Student: The target is a ComF family protein: MGIFSFLFDKHEYEIGKTKYEQVKKLAHFYSIENVHFSMYYNDYFRDMIYELKYKRKKYVATAIYSIIRSQVEFVVESQKIEYIICVPTSKERIRDRGFDQVELIFEKFNYPFLKIKKIKNTKKMSKLSKSYQKNLNILHSFDVKNLNLSNKTVLIVDDIITTGATVNEIKKCLEKEYKGIKVLFYSIAISRKFIKSLIAKNL

The starting binder is a nanobody: QLQLVESGGGLVQAGGSLRLSCTASGSVYAMGWFRQGPGKEREFVAYINVGDGSTYYADSVKGRFTISRDNAKNTLYLQMNSLKSEDTAVYYCAALESGLISILVWGKGTRVTVSS

The two are predicted to dock like this:
Amino acid sequence: MGIFSFLFDKHEYEIGKTKYEQVKKLAHFYSIENVHFSMYYNDYFRDMIYELKYKRKKYVATAIYSIIRSQVEFVVESQKIEYIICVPTSKERIRDRGFDQVELIFEKFNYPFLKIKKIKNTKKMSKLSKSYQKNLNILHSFDVKNLNLSNKTVLIVDDIITTGATVNEIKKCLEKEYKGIKVLFYSIAISRKFIKSLIAKNL
Amino acid sequence: QLQLVESGGGLVQAGGSLRLSCTASGSVYAMGWFRQGPGKEREFVAYINVGDGSTYYADSVKGRFTISRDNAKNTLYLQMNSLKSEDTAVYYCAALESGLISILVWGKGTRVTVSS
């Protein structure tokens, strides 16, 4: 390894600590309708989560947990959330990376978790015209069967919500399967575009 | 901007009691208490929904702490009984401000020290 390798590790540590402090400063708690989040999407969090996802720096998950702990506890306790559902990452990415980053962060909380599976919607795919291909989010669905969630309150969690397509599809699958289910969202970071779309729908 | 003013902190013997107060300057729809012990991260203690009065408590304080609210005074209370040394912390009032996008607002905190 040598001194050159030590210097690179020390430099990466100091960059990570700086991003941590910036992300910590940006972290608050926001709520609109059934959507809860700690921050708007930003370059500091993007870079921090990139280090977890692609440089496999698992200590970053602990750092993120410490930043969001009180916000997540607030939404779970105040909304009487019974189960947490992590937005699933593909099996291919888990195999390559060795972990699911959303699960790694949220499993540090001592709350009941349920797992759901991402599936292709083969019925929709076989019927799709070329005009439907531009809306790729309808090509994915989720297996939510056998979870016994009628009249339950659940929290779908993700690291970043951009368009909301994935979390909305999970919500639709759950509501179709379970009568009386209440579905809320929490994301660490969320796009301003998605929030603006929620504001526009309430007007 | 919504403001929260805590009071009632102090020094108390183990096994004793203390009541914290928090007055909000504006409209809120949920209020609660968090605490931060020395060298620790802030942790949830209790909350109350302003509309329906429902409450929830962290497991560590269930049966010992009671959260309540005086709607006329816009004031939140935390009655802390059977205090333990591990309850020593700065206690923060938190409130979810009413609005289209609600934001969690924090008070400046009130110190509680439990002596043996």

Where do they meet?

Tutor: Every structure and outcome here is a computed prediction, not an assay result. Numbering is sequential along each chain, without an antibody scheme. The binder's loop around L96 to L104 pairs with the target strand F29 to I32 and reaches target F74 and I199. Binder framework residues, including F44, Y47 and Y56, lie along the target helix running from S66 to S78, just before K80.

Student: What do Y56K and L96I do to the binder?

Tutor: They are predicted to impair binding. Originally Y56 rests against target E77, and L96 against target F29 and F74. The mutant has no reliable placement, so neither swap can be singled out.

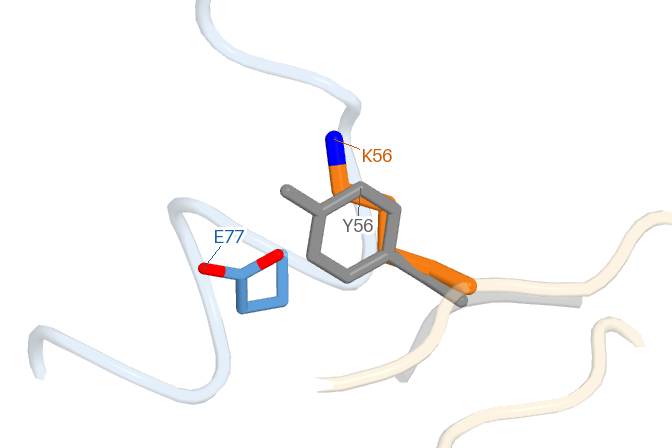
Y56K beside target E77, with the old side chain gray, the new one orange and target residues blue. Only one of the repeated predictions is pictured each time, with dashes for its possible hydrogen bonds; some don't hold up in repeat predictions, and the text doesn't count them.

Student: And L100V with L104I?

Tutor: This mutant is less likely to bind, by the model. L100 touches target I199 and N202, while L104 lies against target F29 and F74 and hydrogen-bonds to F29, backbone to backbone. Both replacements branch nearer the backbone and might fit awkwardly, but their contacts are uncertain.

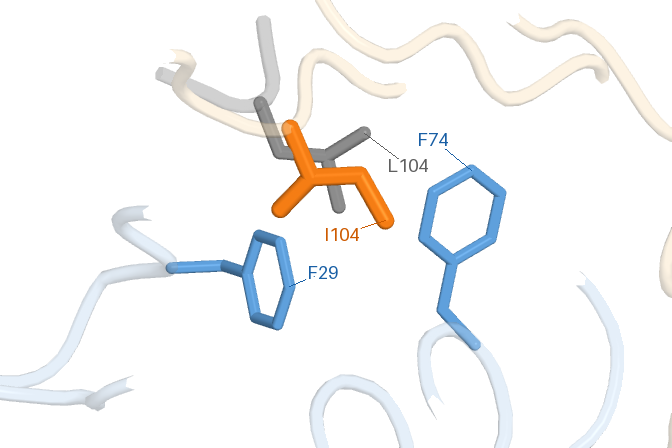
L104I with target F29 and F74.

Student: What about L104W alone?

Tutor: The swap is predicted to impair binding. No dependable pose emerges, but tryptophan may be too bulky for leucine's place against target F29 and F74.

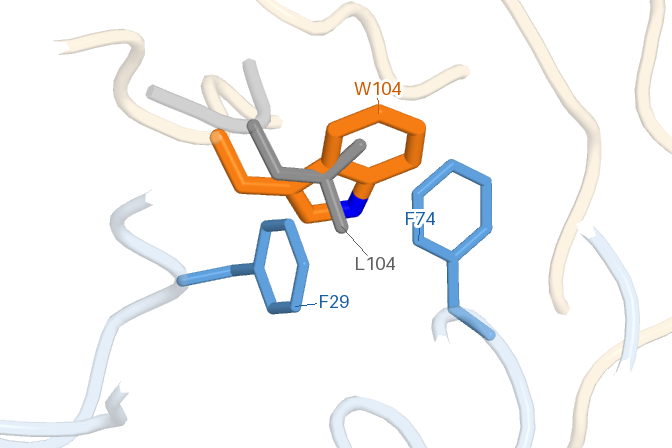
L104W beside target F29 and F74.

Student: Suppose Y29S, L96K, L100I and L104F come together?

Tutor: By the model, binding becomes less likely. Binder Y29 only grazes target S31, whereas the leucines cover largely hydrophobic surface. Lysine may suit target F29 and F74 poorly, though the unsettled pose leaves the cause open.

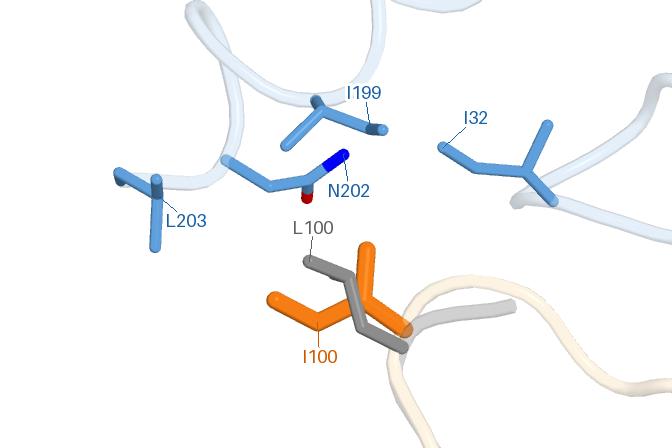
L100I among target I32, I199, N202 and L203.

Student: How about Y29N, L100P, I103A and L104F?

Tutor: These are expected to impair binding. They replace side chains touching target F29, Y30, F74 and I199, and proline restricts the loop's backbone. Where the mutant sits is unclear, as is which swap matters.

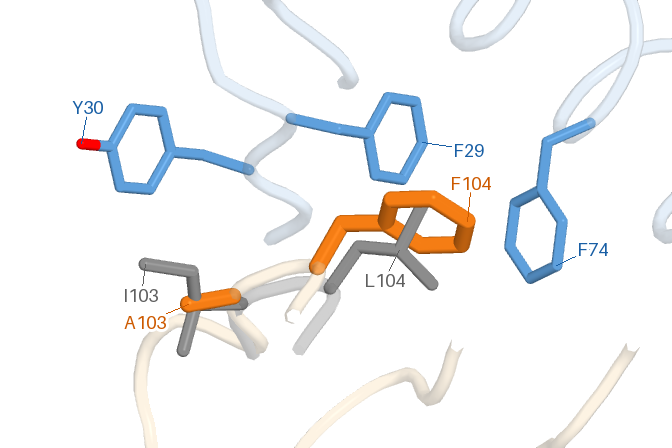
L104F and I103A with target F29, Y30 and F74.

Student: And L96W with S102M?

Tutor: Predicted binding is about unchanged, so the starting design remains the incumbent. Its L96 meets target F29 and F74, and its S102 bonds to target S31 through backbone atoms that methionine also has. Without a trustworthy pose, contacts cannot explain the tie.

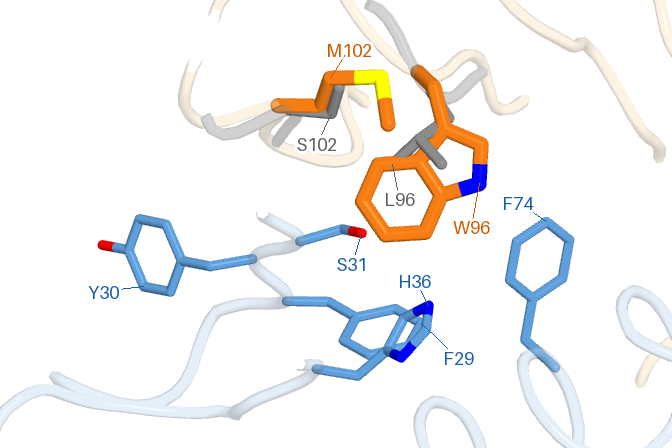
L96W and S102M near target F29, S31 and F74.

Student: What happens with Y56T and I103A?

Tutor: The pair is predicted to improve binding, and this mutant becomes the incumbent. T56 still touches target E77, and A103 still touches target Y30. Smaller side chains apparently suffice, but the retained contacts don't explain the gain.

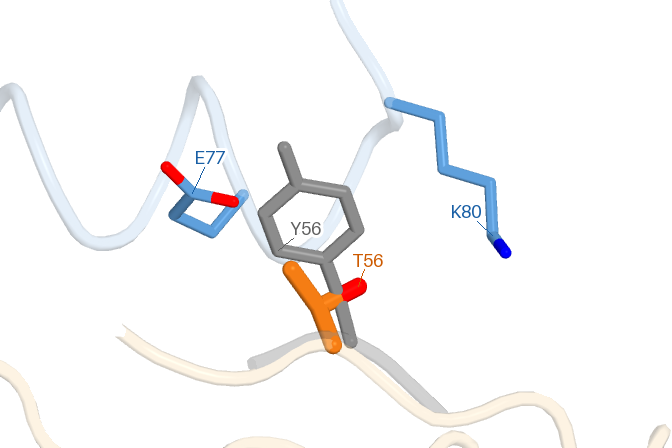
Y56T with target E77 and K80.

Student: What does S102L do on that background?

Tutor: It makes binding more likely, by the model, and is kept. Leucine preserves the backbone bond to target S31 and adds packing against it, a plausible source of the gain. Elsewhere, binder R42 gains a backbone hydrogen bond to target R69, and T56 shifts from target E77 to K80.

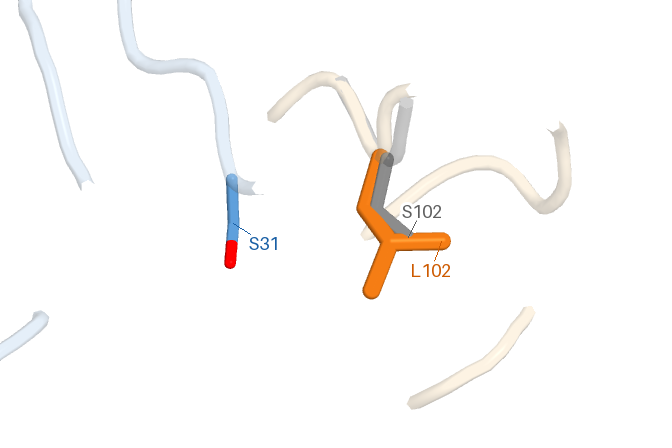
S102L beside target S31.

Student: And Y47R, L96F, L100W and L104D?

Tutor: That mutant is far less likely to bind, by the model, and cannot be placed reliably. Y47 and L104 both lean on target F74, so charges there may be costly, while the larger rings at binder 96 and 100 may crowd the interface.

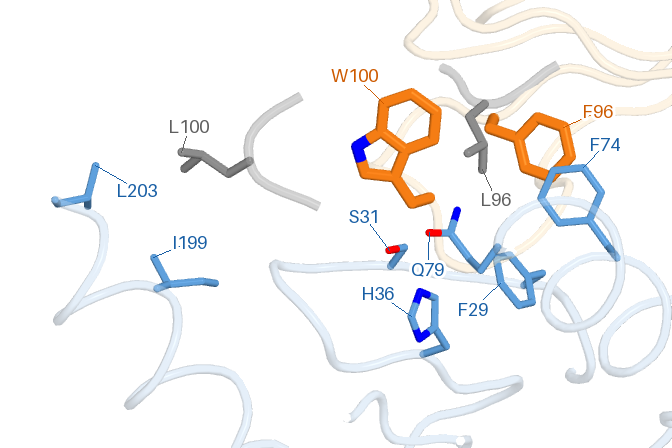
L100W and L96F, laid onto the earlier design's pose, near target F29, F74 and I199.

Student: What about just T55A?

Tutor: It is predicted to impair binding. T55 only brushes target K80, but alanine makes no lasting contact, and neighbouring T56 loses K80 too. Threonine may help position this stretch of the binder.

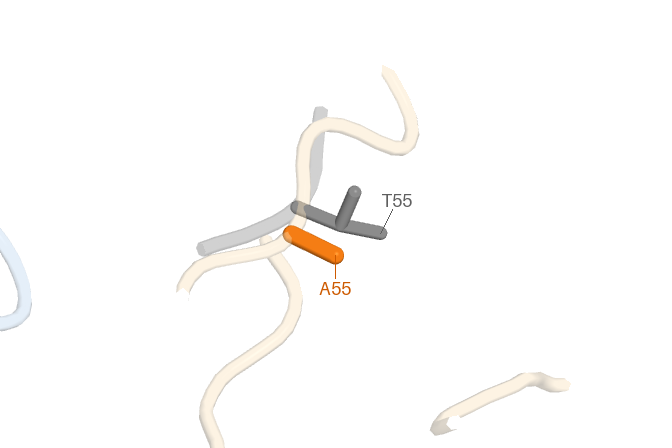
T55A, with no target residue close enough to draw.

Student: And Y47L?

Tutor: This swap is predicted to improve binding greatly, giving a new incumbent. Leucine touches target F74 and S78 as tyrosine does, but its surroundings change. Binder E43 gains a salt bridge to target R69, replacing contacts from E41 and R42. Binder N49 hydrogen-bonds to the backbone of target S78, and T56 to target E77. The smaller side chain probably lets the framework settle against the helix.

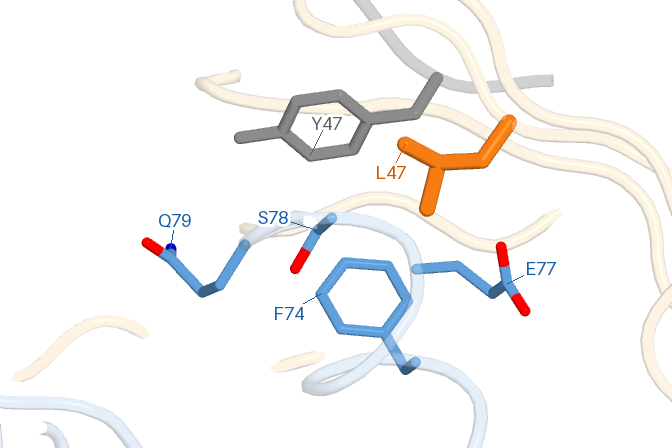
Y47L with target F74, E77, S78 and Q79.

Student: How do L47Y, S54R, L96Y and A103L fare?

Tutor: Together they leave binding less likely, by the model. Binder 54 loses its hydrogen bond to target K80, and E43 its salt bridge to target R69. Y96 trades target F29 for S31, while L103 adds target H28. The restored tyrosine at 47 is a suspect, but this mutant doesn't isolate it.

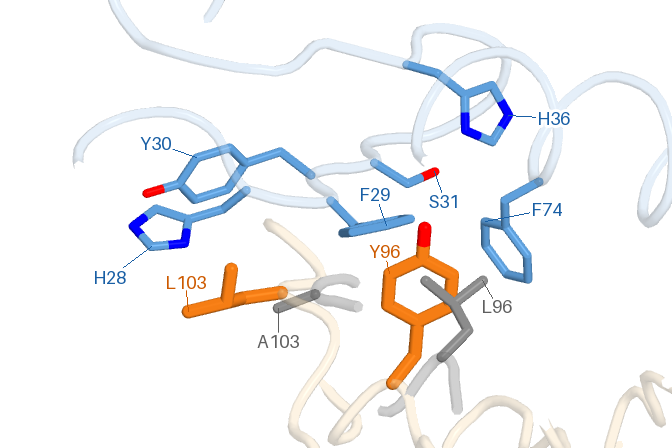
L96Y and A103L near target H28, Y30, S31 and F74.

Student: What of N49D, S54K, L102I and L104I?

Tutor: They are predicted to impair binding severely. In the incumbent, N49 and S54 hydrogen-bond to target S78 and K80, and both leucines pair with the target strand. A lysine near K80 could be repelled, though the mutant's pose is too uncertain to tell.

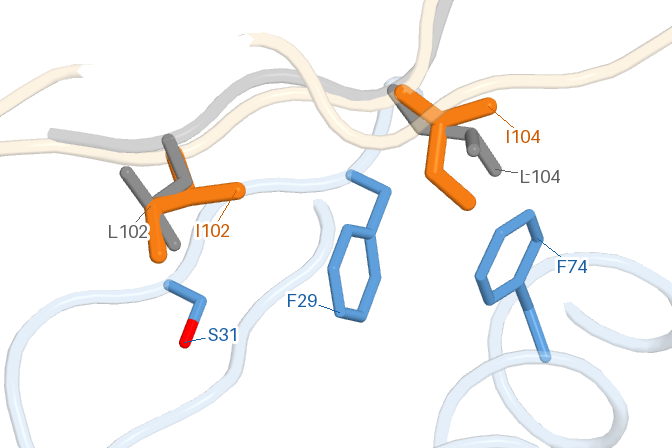
L104I and L102I with target F29, S31 and F74.

Student: And E97D, L100M, L102S and A103L?

Tutor: This mutant is more likely to bind, by the model, and all its swaps carry forward. M100 keeps target I199, L103 keeps target Y30, and S102 keeps the backbone bond to target S31 but gives up the packing. Binder 97 has no stable contact either way. These contacts don't reveal which swap helps.

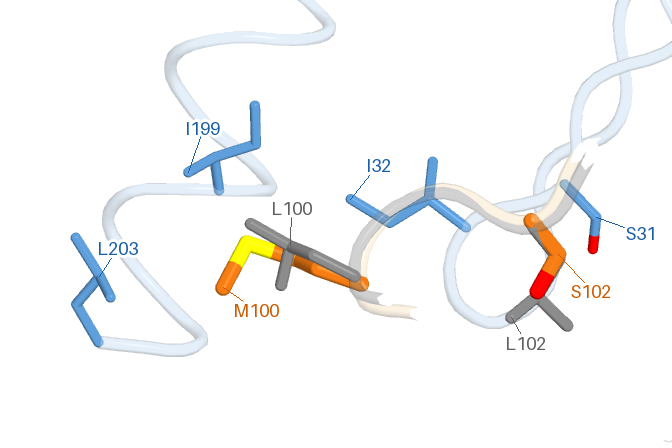
L100M and L102S near target S31, I32, I199 and L203.

Student: What follows from V28T, G51D, D52T and L104F?

Tutor: By the model, binding is much less likely, and no clear pose emerges. Binder V28 and G51 have no regular target partners, but D52T removes the charge that pairs with target K80, and L104F enlarges the side chain against target F29 and F74. Either could contribute.

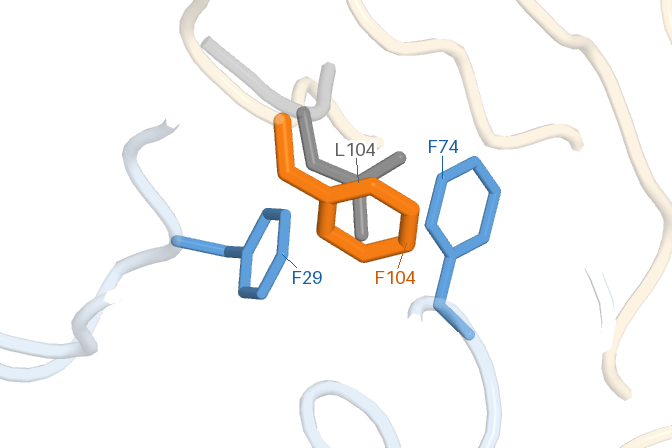
L104F beside target F29 and F74.

Student: What about L47Y by itself?

Tutor: The reversal is predicted to impair binding sharply. Tyrosine still meets target F74 and S78, yet binder E43 loses its salt bridge to target R69, and N49 its bond to target S78. That supports the idea that size at 47 governs how the surrounding framework fits.

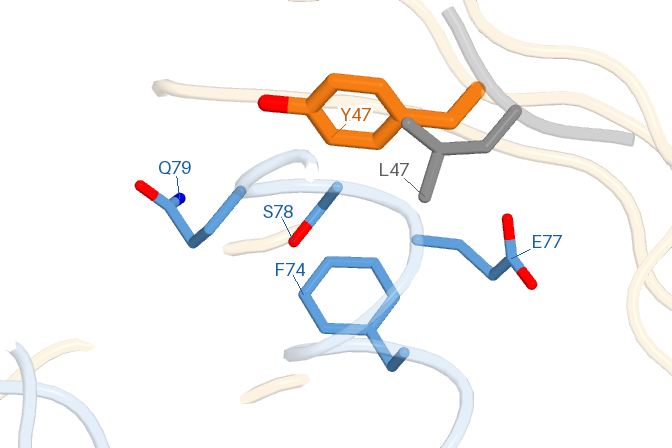
L47Y with target F74, E77, S78 and Q79.

Student: And I101Q?

Tutor: The model makes this mutant far less likely to bind. I101 nestles among target Y30, I32 and I199, whereas glutamine holds no consistent contact. Binder M100 also loses target I199, and E43 its salt bridge. A polar amide seems a poor match for this hydrophobic patch.

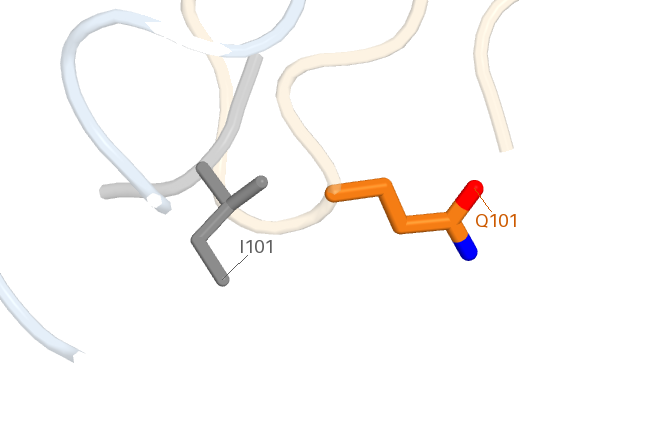
I101Q, with the old binder laid onto the new pose and no target residue close enough to draw.

Student: Which design comes out best overall?

Tutor: The one carrying Y47L, Y56T, E97D, L100M and I103L, with serine back at 102. By the model, it is far more likely to bind than the start, and its interface is confidently predicted.

Its sequence is: QLQLVESGGGLVQAGGSLRLSCTASGSVYAMGWFRQGPGKEREFVALINVGDGSTTYADSVKGRFTISRDNAKNTLYLQMNSLKSEDTAVYYCAALDSGMISLLVWGKGTRVTVSS

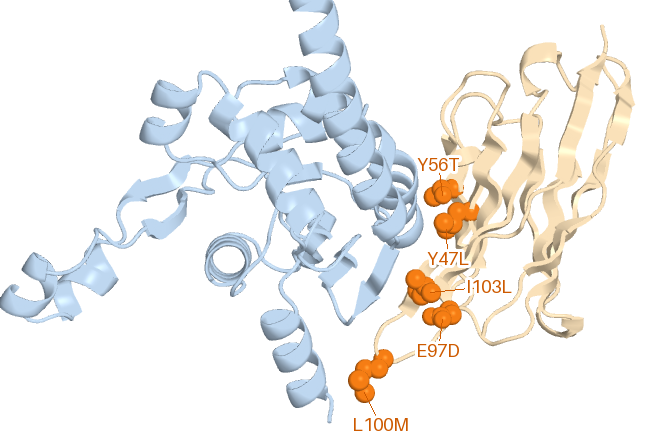
The whole final complex, target pale blue and binder pale orange, with side chains that differ from the start as orange spheres.

Student: So what does this target want from a binder?

Tutor: The predictions favor a hydrophobic loop whose backbone pairs with target S31 and F29 through binder 102 and 104. They favor isoleucine at 101 against target Y30, I32 and I199, and leucines at 96 and 104 against target F29 and F74. There is more latitude nearby: improved designs carry leucine or methionine at 100, serine or leucine at 102, and alanine or leucine at 103.

Along the helix, they favor leucine at binder 47, surrounded by polar partners: E43 for target R69, N49 for target S78, T56 for target E77, and D52 and S54 for target K80. They argue against tyrosine at 47, alanine at 55, glutamine at 101 and tryptophan at 104. Every other mutant replacing L104 also fares worse, though always with additional swaps.